# Side-chain changes in a minibinder against ribonuclease 3

The target was ribonuclease 3 from Acidobacteriota.

Target sequence: MRPDLSSLESAIGHQFGNRELLERALTHSSHVHEQGIAGGAPLEDNEQLEFLGDSILGFLISETLVERLPGYSEGRLSKLKAHIVSAVHLYGVAERLQLGQYLQLGRGEEMSGGRSKRTLLVDALEALLAALYWTPASTKRAILSNNA

Starting binder sequence: DDDDDDKEAFIIFILMVIILLILVLVLKSGDDDDDDDDDDDIDEEDREALAKIAKYKLKRLYRMAAKYKGIDVEDLIEIVDEASKNVFEDED

Computed backbone of the complex, before any changes:
């Protein structure tokens, strides 16, 4: 039922050489918890990547605002940044990238509509940003050589 | 080091596209809100500033896409083009 990750890689224009980071970014904790009970799949979910991705996104937005709005006070920049990175806008990005179909969810989360839940989609987007940022240099070099 | 800089530029391009898409969606949520004064809290000056940033990043996107022609980024560019058309159509 889940599409092959090569279609997501094509949609974002980046081929992960070792898809481990991409798989991890798309794995919700409910999937890991159910696999741990049943015994089998890796126990890595996207929570650490989401934590890192939140910081990466915040840095990129802060850098852009400071660079492009040098006359704004810190308070004005902070208020504007909070609006830009709000969950509603990040959810819109995740929807346009169609991330929901790629999520790995536990059965309970699947049955409760997890593929469409704002929080899960925003978390996956942030985790995806971290996965892109953390792509190893050798992996990046191999992918670019193949595409060139 | 120079080879690494060129290859890492592709990752930065993808991140830049995501940032641009966020900005476009922010601008879409702020319609002409002379009525709903407290909903999104972006005043007109901030909205204009963000629109200038988004237009700048859109121009950079097209320059970098020409550099990476033949790489599979057309889907990302189409997503940005679709999202940004309503923004610029309303912002005349």
């Amino acid at each position: 039922m889940r599409p092959d990750l090569s279609s997501l890689e094509s949609a974002i224009g980046h081929q992960f050489g070792n898809r481990e980071l991409l798989e991890r970014a798309l794995t919700h904790s409910s999937h890991v918890h159910e696999q741990g009970i049943a015994g089998g799949a890796p126990l890595e979910d996207n929570e650490q990547l989401e934590f890192l991705g939140d910081s990466i996104l915040g840095f990129l937005i802060s850098e852009t605002l400071v660079e492009r709005l040098p006359g704004y006070s810190e308070g004005r920049l902070s208020k504007l940044k909070a609006h830009i990175v709000s969950a509603v806008h990040l959810y819109g990005v995740a929807e346009r990238l169609q991330l929901g179909q790629y999520l790995q969810l536990g059965r309970g989360e699947e049955m409760s509509g997890g593929r469409s839940k704002r929080t899960l989609l925003v978390d996956a987007l942030e985790a995806l940003l971290a996965a892109l940022y953390w792509t190893p240099a050798s992996t990046k070099r191999a992918i670019l050589s193949n595409n060139a | 080091d120079d080879d690494d800089d060129d290859k890492e530029a592709f990752i930065i391009f993808i991140l830049m596209v995501i940032i641009l898409l966020i900005l476009v969606l922010v601008l879409k949520s702020g319609d002409d809100d002379d009525d709903d004064d407290d909903d999104d809290d972006i005043d007109e000056e901030d909205r204009e500033a963000l629109a200038k940033i988004a237009k700048y990043k859109l121009k950079r996107l097209y320059r970098m896409a020409a550099k990476y022609k033949g790489i599979d980024v057309e889907d990302l560019i189409e997503i940005v083009d679709e999202a940004s058309k309503n923004v610029f159509e309303d912002e005349d």

All structures here were modelled, and every effect on binding is a prediction drawn from them.

## Binder helix 2 and surrounding positions

In round 1, K7F+L50F was predicted to destabilize the complex severely relative to the parent (the best design so far, retained until bettered). Binder K7, in helix 1, had no stable contact, whereas L50, in helix 2, lay against target L80 and I84. An aromatic ring may have crowded that patch, but the variant could not be placed reliably.

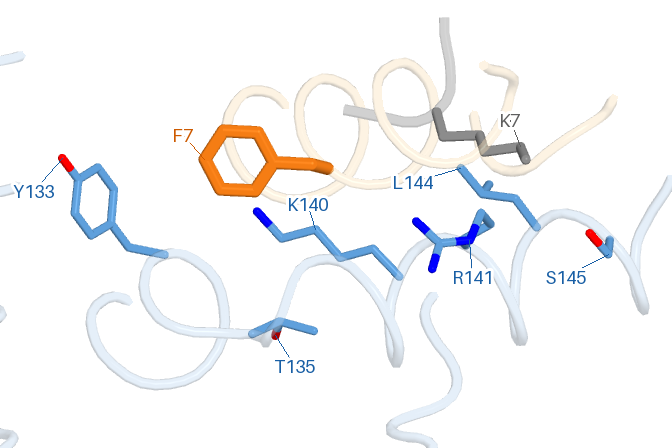
K7F overlaid on the parent's pose near target Y133, R141 and L144, with the old side chain gray, the new one orange and target residues blue. Here and below, any dashes link polar atoms that lie close in one sampled model; only those that persist from model to model count as bonds in the text.

Round 2, I14L+D46W, brought a large predicted destabilization and an uncertain pose. In helix 1, binder I14 had touched target H14 and L132. Binder D46 had hydrogen-bonded to target Y72 and formed a salt bridge with R76, a charge pairing tryptophan cannot supply.

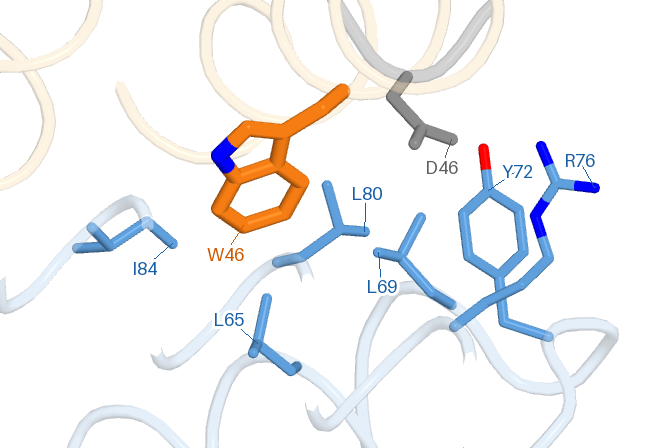
D46W beside target Y72, R76 and L80.

E45L+D72Q left predicted stability essentially unchanged in round 3. Binder position 45 lost its salt bridge to target R76, while loop position 72 still only grazed target S10 and G13. That bridge appeared dispensable, although a new contact between binder I11 and target T135 may have compensated.

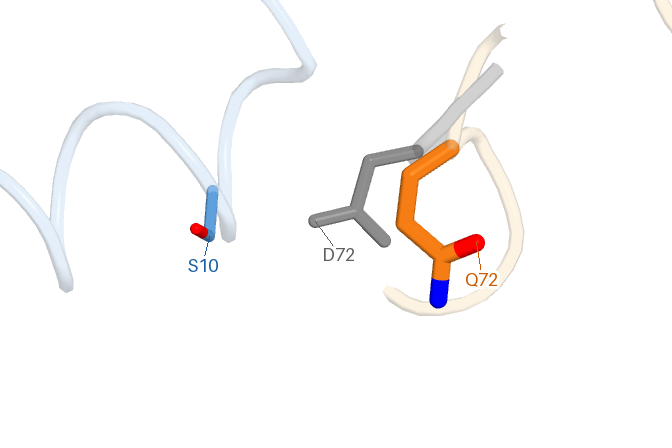
D72Q beside target S10.

Round 4 introduced I53Q+D75V, which was predicted to destabilize the complex greatly. Binder I53 had rested on target R68 and L69, while D75, in helix 3, was peripheral. Polar glutamine may have suited that packing poorly, though no dependable pose emerged.

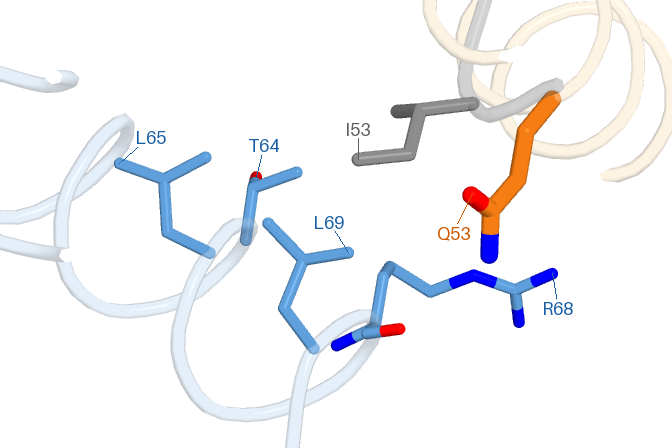
I53Q overlaid on the parent's pose near target T64, L65, R68 and L69.

With D46E+D72E in round 5, the complex was predicted to be far less stable, and its arrangement was unresolved. Both changes kept the charge but lengthened the side chain. Since binder D72 made little contact, the likelier cause was a misplaced carboxylate beside target Y72 and R76.

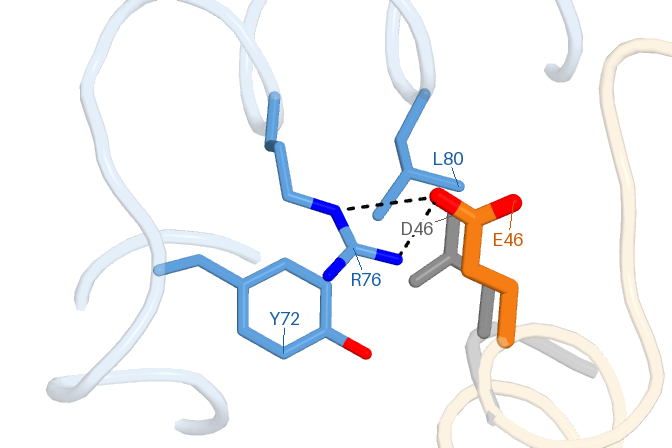
D46E beside target Y72, R76 and L80.

## The hydrophobic faces of the binder helices

V26Y+S29L, in round 6, was predicted to destabilize the complex sharply and gave no trustworthy pose. In helix 1, binder V26 had fitted against target I84 and H89, and S29 had hydrogen-bonded to H89. Tyrosine added bulk and leucine removed a hydroxyl; either could have mattered.

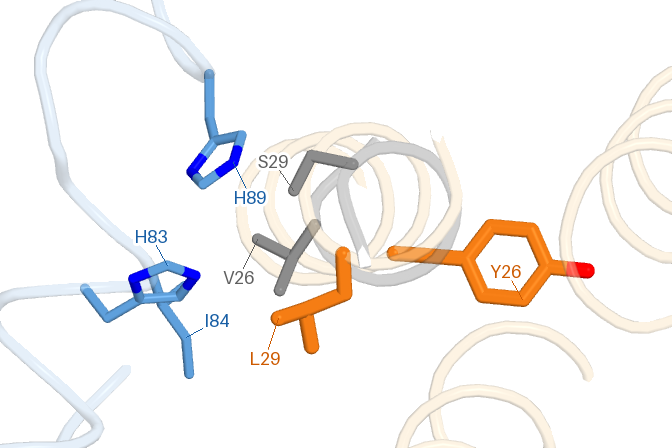
V26Y+S29L overlaid on the parent's pose near target H83, I84 and H89.

A large predicted destabilization followed L50M+L76H in round 7. Binder M50 kept target L80 and I84 and reached L65, while H76, in helix 3, exchanged packing on target I12 for a hydrogen bond to the A11 backbone. The binder shifted, and its I11, I19 and D46 lost packing on target H14, I61 and Y72, respectively, perhaps outweighing the gains.

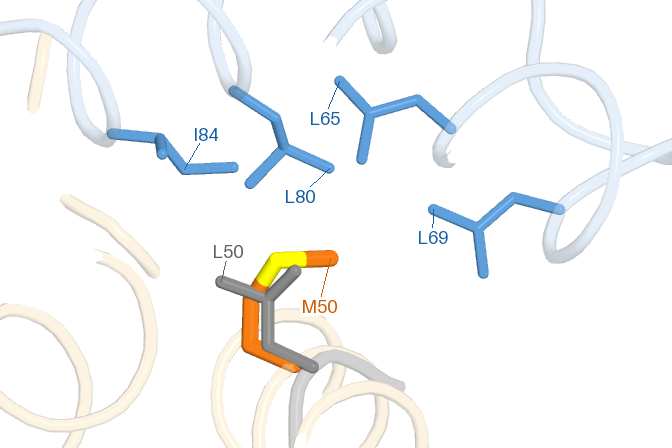
L50M among target L65, L69, L80 and I84.

Round 8 paired I14L+D46V and was predicted to destabilize the complex heavily, leaving the pose doubtful. Valine could not reproduce the polar bonds of binder D46 to target Y72 and R76. Leucine might also have fitted target L132 differently; as in round 2, the two effects were inseparable.

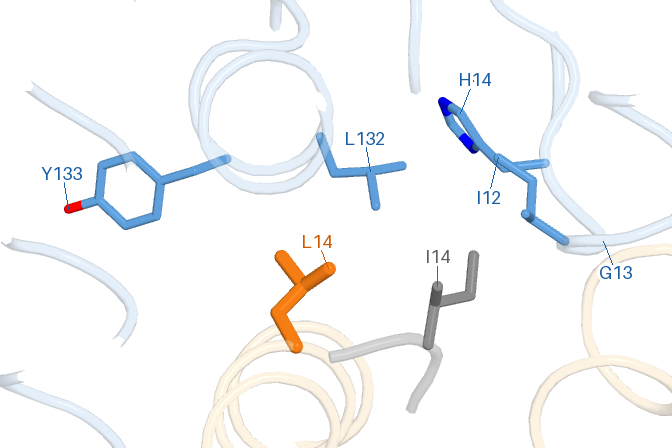
I14L overlaid on the parent's pose near target H14 and L132.

In round 9, predicted stability fell steeply with I19L+K57P. Binder I19 had met target L60 and I61, and K57 had lain against T64. Proline, lacking a backbone amide hydrogen, may have distorted helix 2, but no credible pose was available to show this.

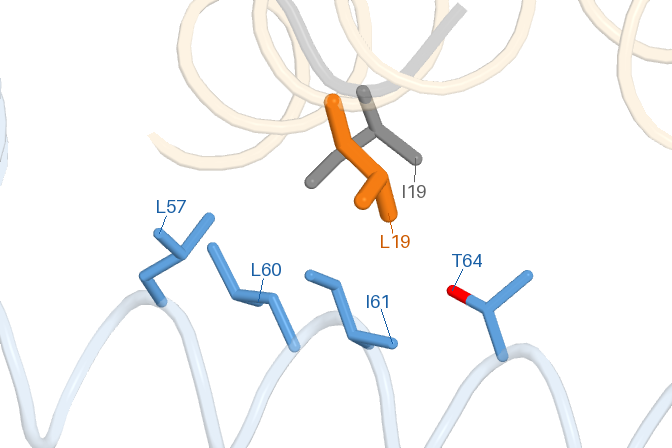
I19L beside target L57, L60, I61 and T64.

K7A+L25I was predicted to be roughly neutral in round 10. Binder A7 only brushed target A137. In helix 1, I25 kept the leucine's contacts with target G92, V93 and R96 and added H89, suggesting that this surface accepted either aliphatic shape.

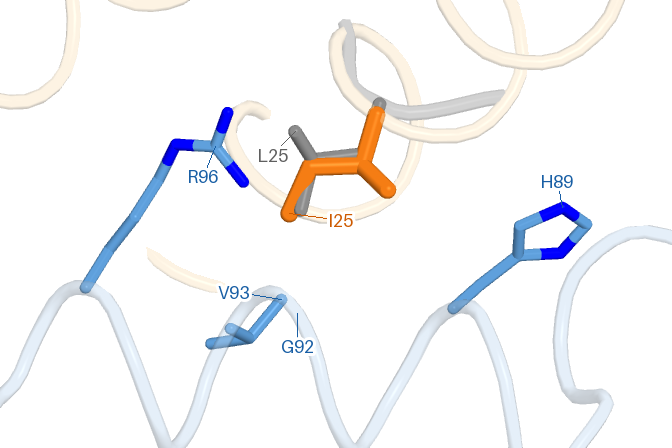
L25I against target H89, G92, V93 and R96.

Round 11, I11Y+I22V, also made little predicted difference. Binder Y11 left target H14 for L132 and Y133, hydrogen-bonding to the latter's backbone. V22 kept target I84 but traded L90 for V93, and binder I14 lost target H14. Gains and losses plausibly cancelled.

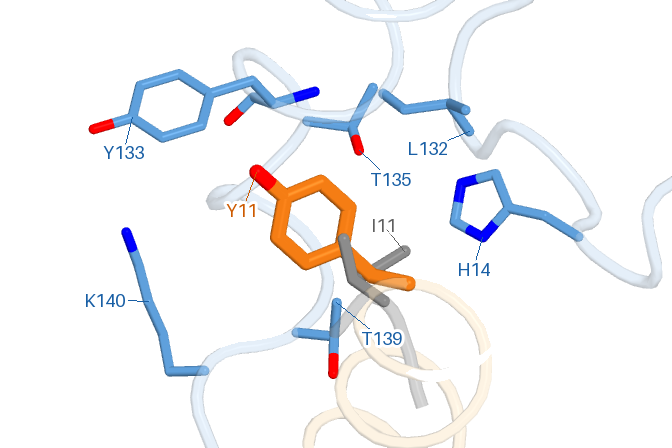
I11Y near target H14, L132 and Y133.

For D46Y+I71S, round 12 predicted a large destabilization, with no reliable placement. Binder loop residue I71 had scarcely reached target G13, so suspicion fell on losing the D46 salt bridge to target R76, although I71 might have supported the binder's own fold.

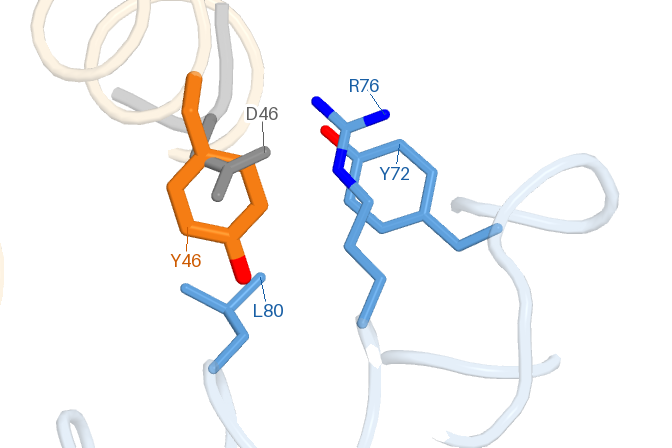
D46Y overlaid on the parent's pose near target Y72, R76 and L80.

## Binder helix 1 and the adjoining loop

In round 13, F10Y+L23I was predicted to stabilize the complex and became the parent. Binder F10 had lain on target G13 and H14; tyrosine kept G13 and hydrogen-bonded to its backbone, a plausible benefit of the hydroxyl. Position 23 lost steady contact with target I84. Elsewhere, binder L15 reached target L129, and D75 hydrogen-bonded to target S10.

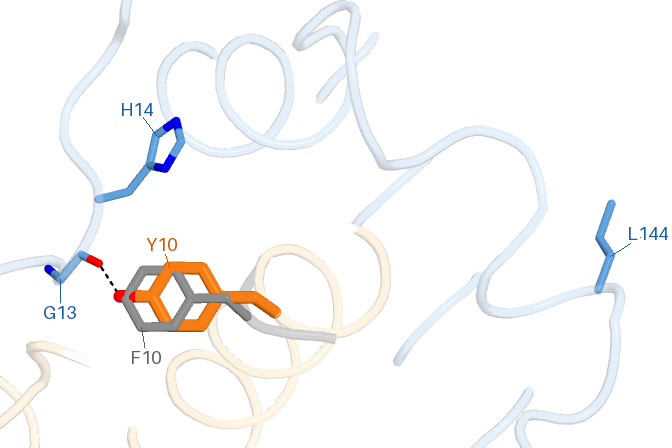
F10Y beside target G13 and H14.

Against this parent, L21R+S29A was predicted to destabilize the complex greatly in round 14. Binder position 21 gave up packing on target V93 for a hydrogen bond to the A11 backbone, while position 29 remained marginal to H89. Binder I11 lost target H14 and L132, and D75 lost its bond. Arginine probably suited the nonpolar site poorly.

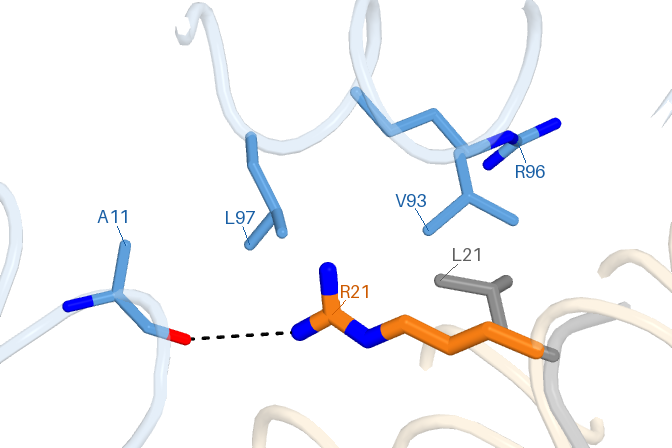
L21R near target A11, V93, R96 and L97.

Round 15, Y10F+D41E, was predicted to destabilize the complex. Binder position 10 lost its hydrogen bond to target G13, while loop position 41 still only skimmed H83. The contacts of binder I22 with target V93 and D75 with target S10 also vanished. The result supported a role for the hydroxyl without isolating it.

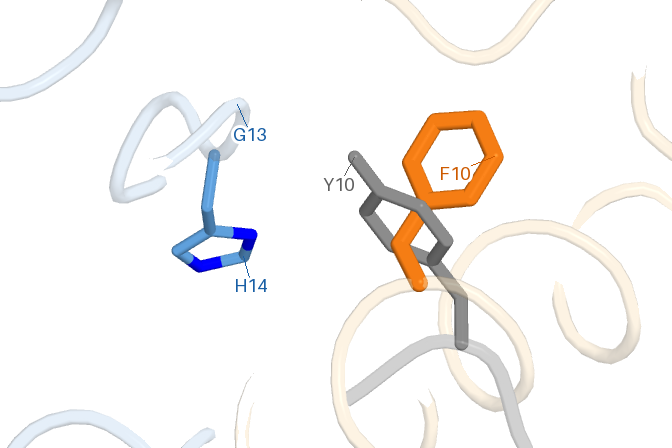
Y10F beside target G13 and H14.

Predicted stabilization came with Y10S+A83T in round 16, and the pair was carried forward. Binder S10 hydrogen-bonded to target H14 instead of G13. In helix 3, T83 bonded to and packed against target R96, which alanine had hardly reached. Binder E8 also bonded to target S138. These polar gains may have outweighed a net loss of packing by binder I14 and L15.

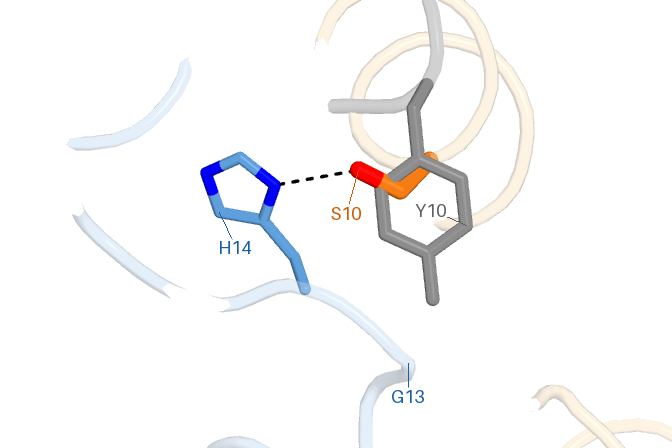
Y10S beside target G13 and H14, with the old binder overlaid on the new pose.

In round 17, I22A+D41A was predicted to stabilize the complex and was retained. Binder position 22 surrendered most of its packing on target L57, I84 and L90, while the A41 backbone hydrogen-bonded to target K79. Binder L15, M16 and I18 gained target L129, A148 and L125, respectively, though L50 lost I84. Smaller side chains may have let the binder settle differently, but neither change was tested alone.

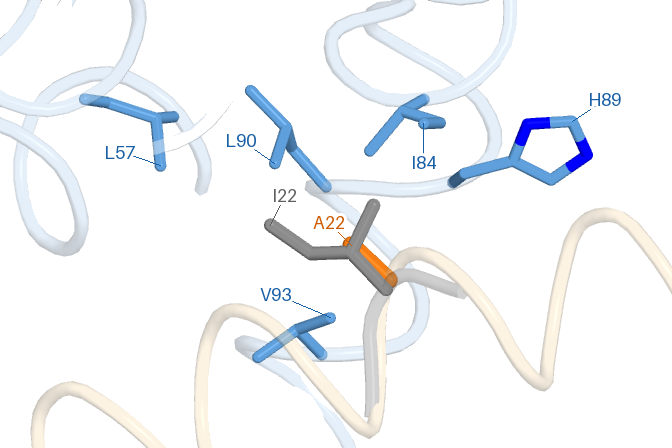
I22A near target L57, I84, H89, L90 and V93.

## What the target favored

The round 17 design was the best overall. It carried F10S+I22A+L23I+D41A+A83T and was predicted to form a far more stable complex than the starting binder, with a confidently modelled interface.

Final binder sequence: DDDDDDKEASIIFILMVIILLAIVLVLKSGDDDDDDDDDDAIDEEDREALAKIAKYKLKRLYRMAAKYKGIDVEDLIEIVDETSKNVFEDED

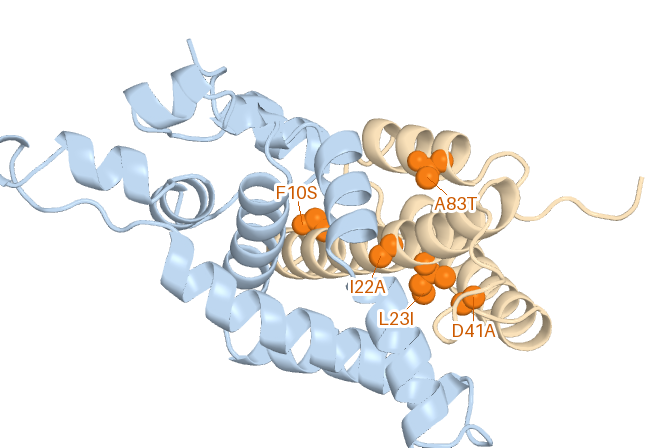
The final complex, with the target pale blue, the binder pale orange and side chains differing from the start as orange spheres.

The predictions favored a hydrophobic helix 1, with binder I11, I14, L15, I18, I19, L21, L25 and V26 covering a surface that included target L60, I61, I84, V93, L125, L129 and L132. Alanine sufficed at binder position 22. In helix 2, they favored aliphatic L50 and I53 against target L80 and L69, and the short acidic D46 against Y72 and R76.

Around this core, the preferred designs had hydroxyl groups at binder position 10, facing target G13 or H14, and position 83, facing R96, with alanine at loop position 41 near target K79.

Because every change came in a pair, the cautions remain inferences. The predictions argued against replacing binder D46, even with glutamate, adding bulk at 26 or 50, placing polar or charged side chains at 21, 53 or 76, and putting proline into helix 2.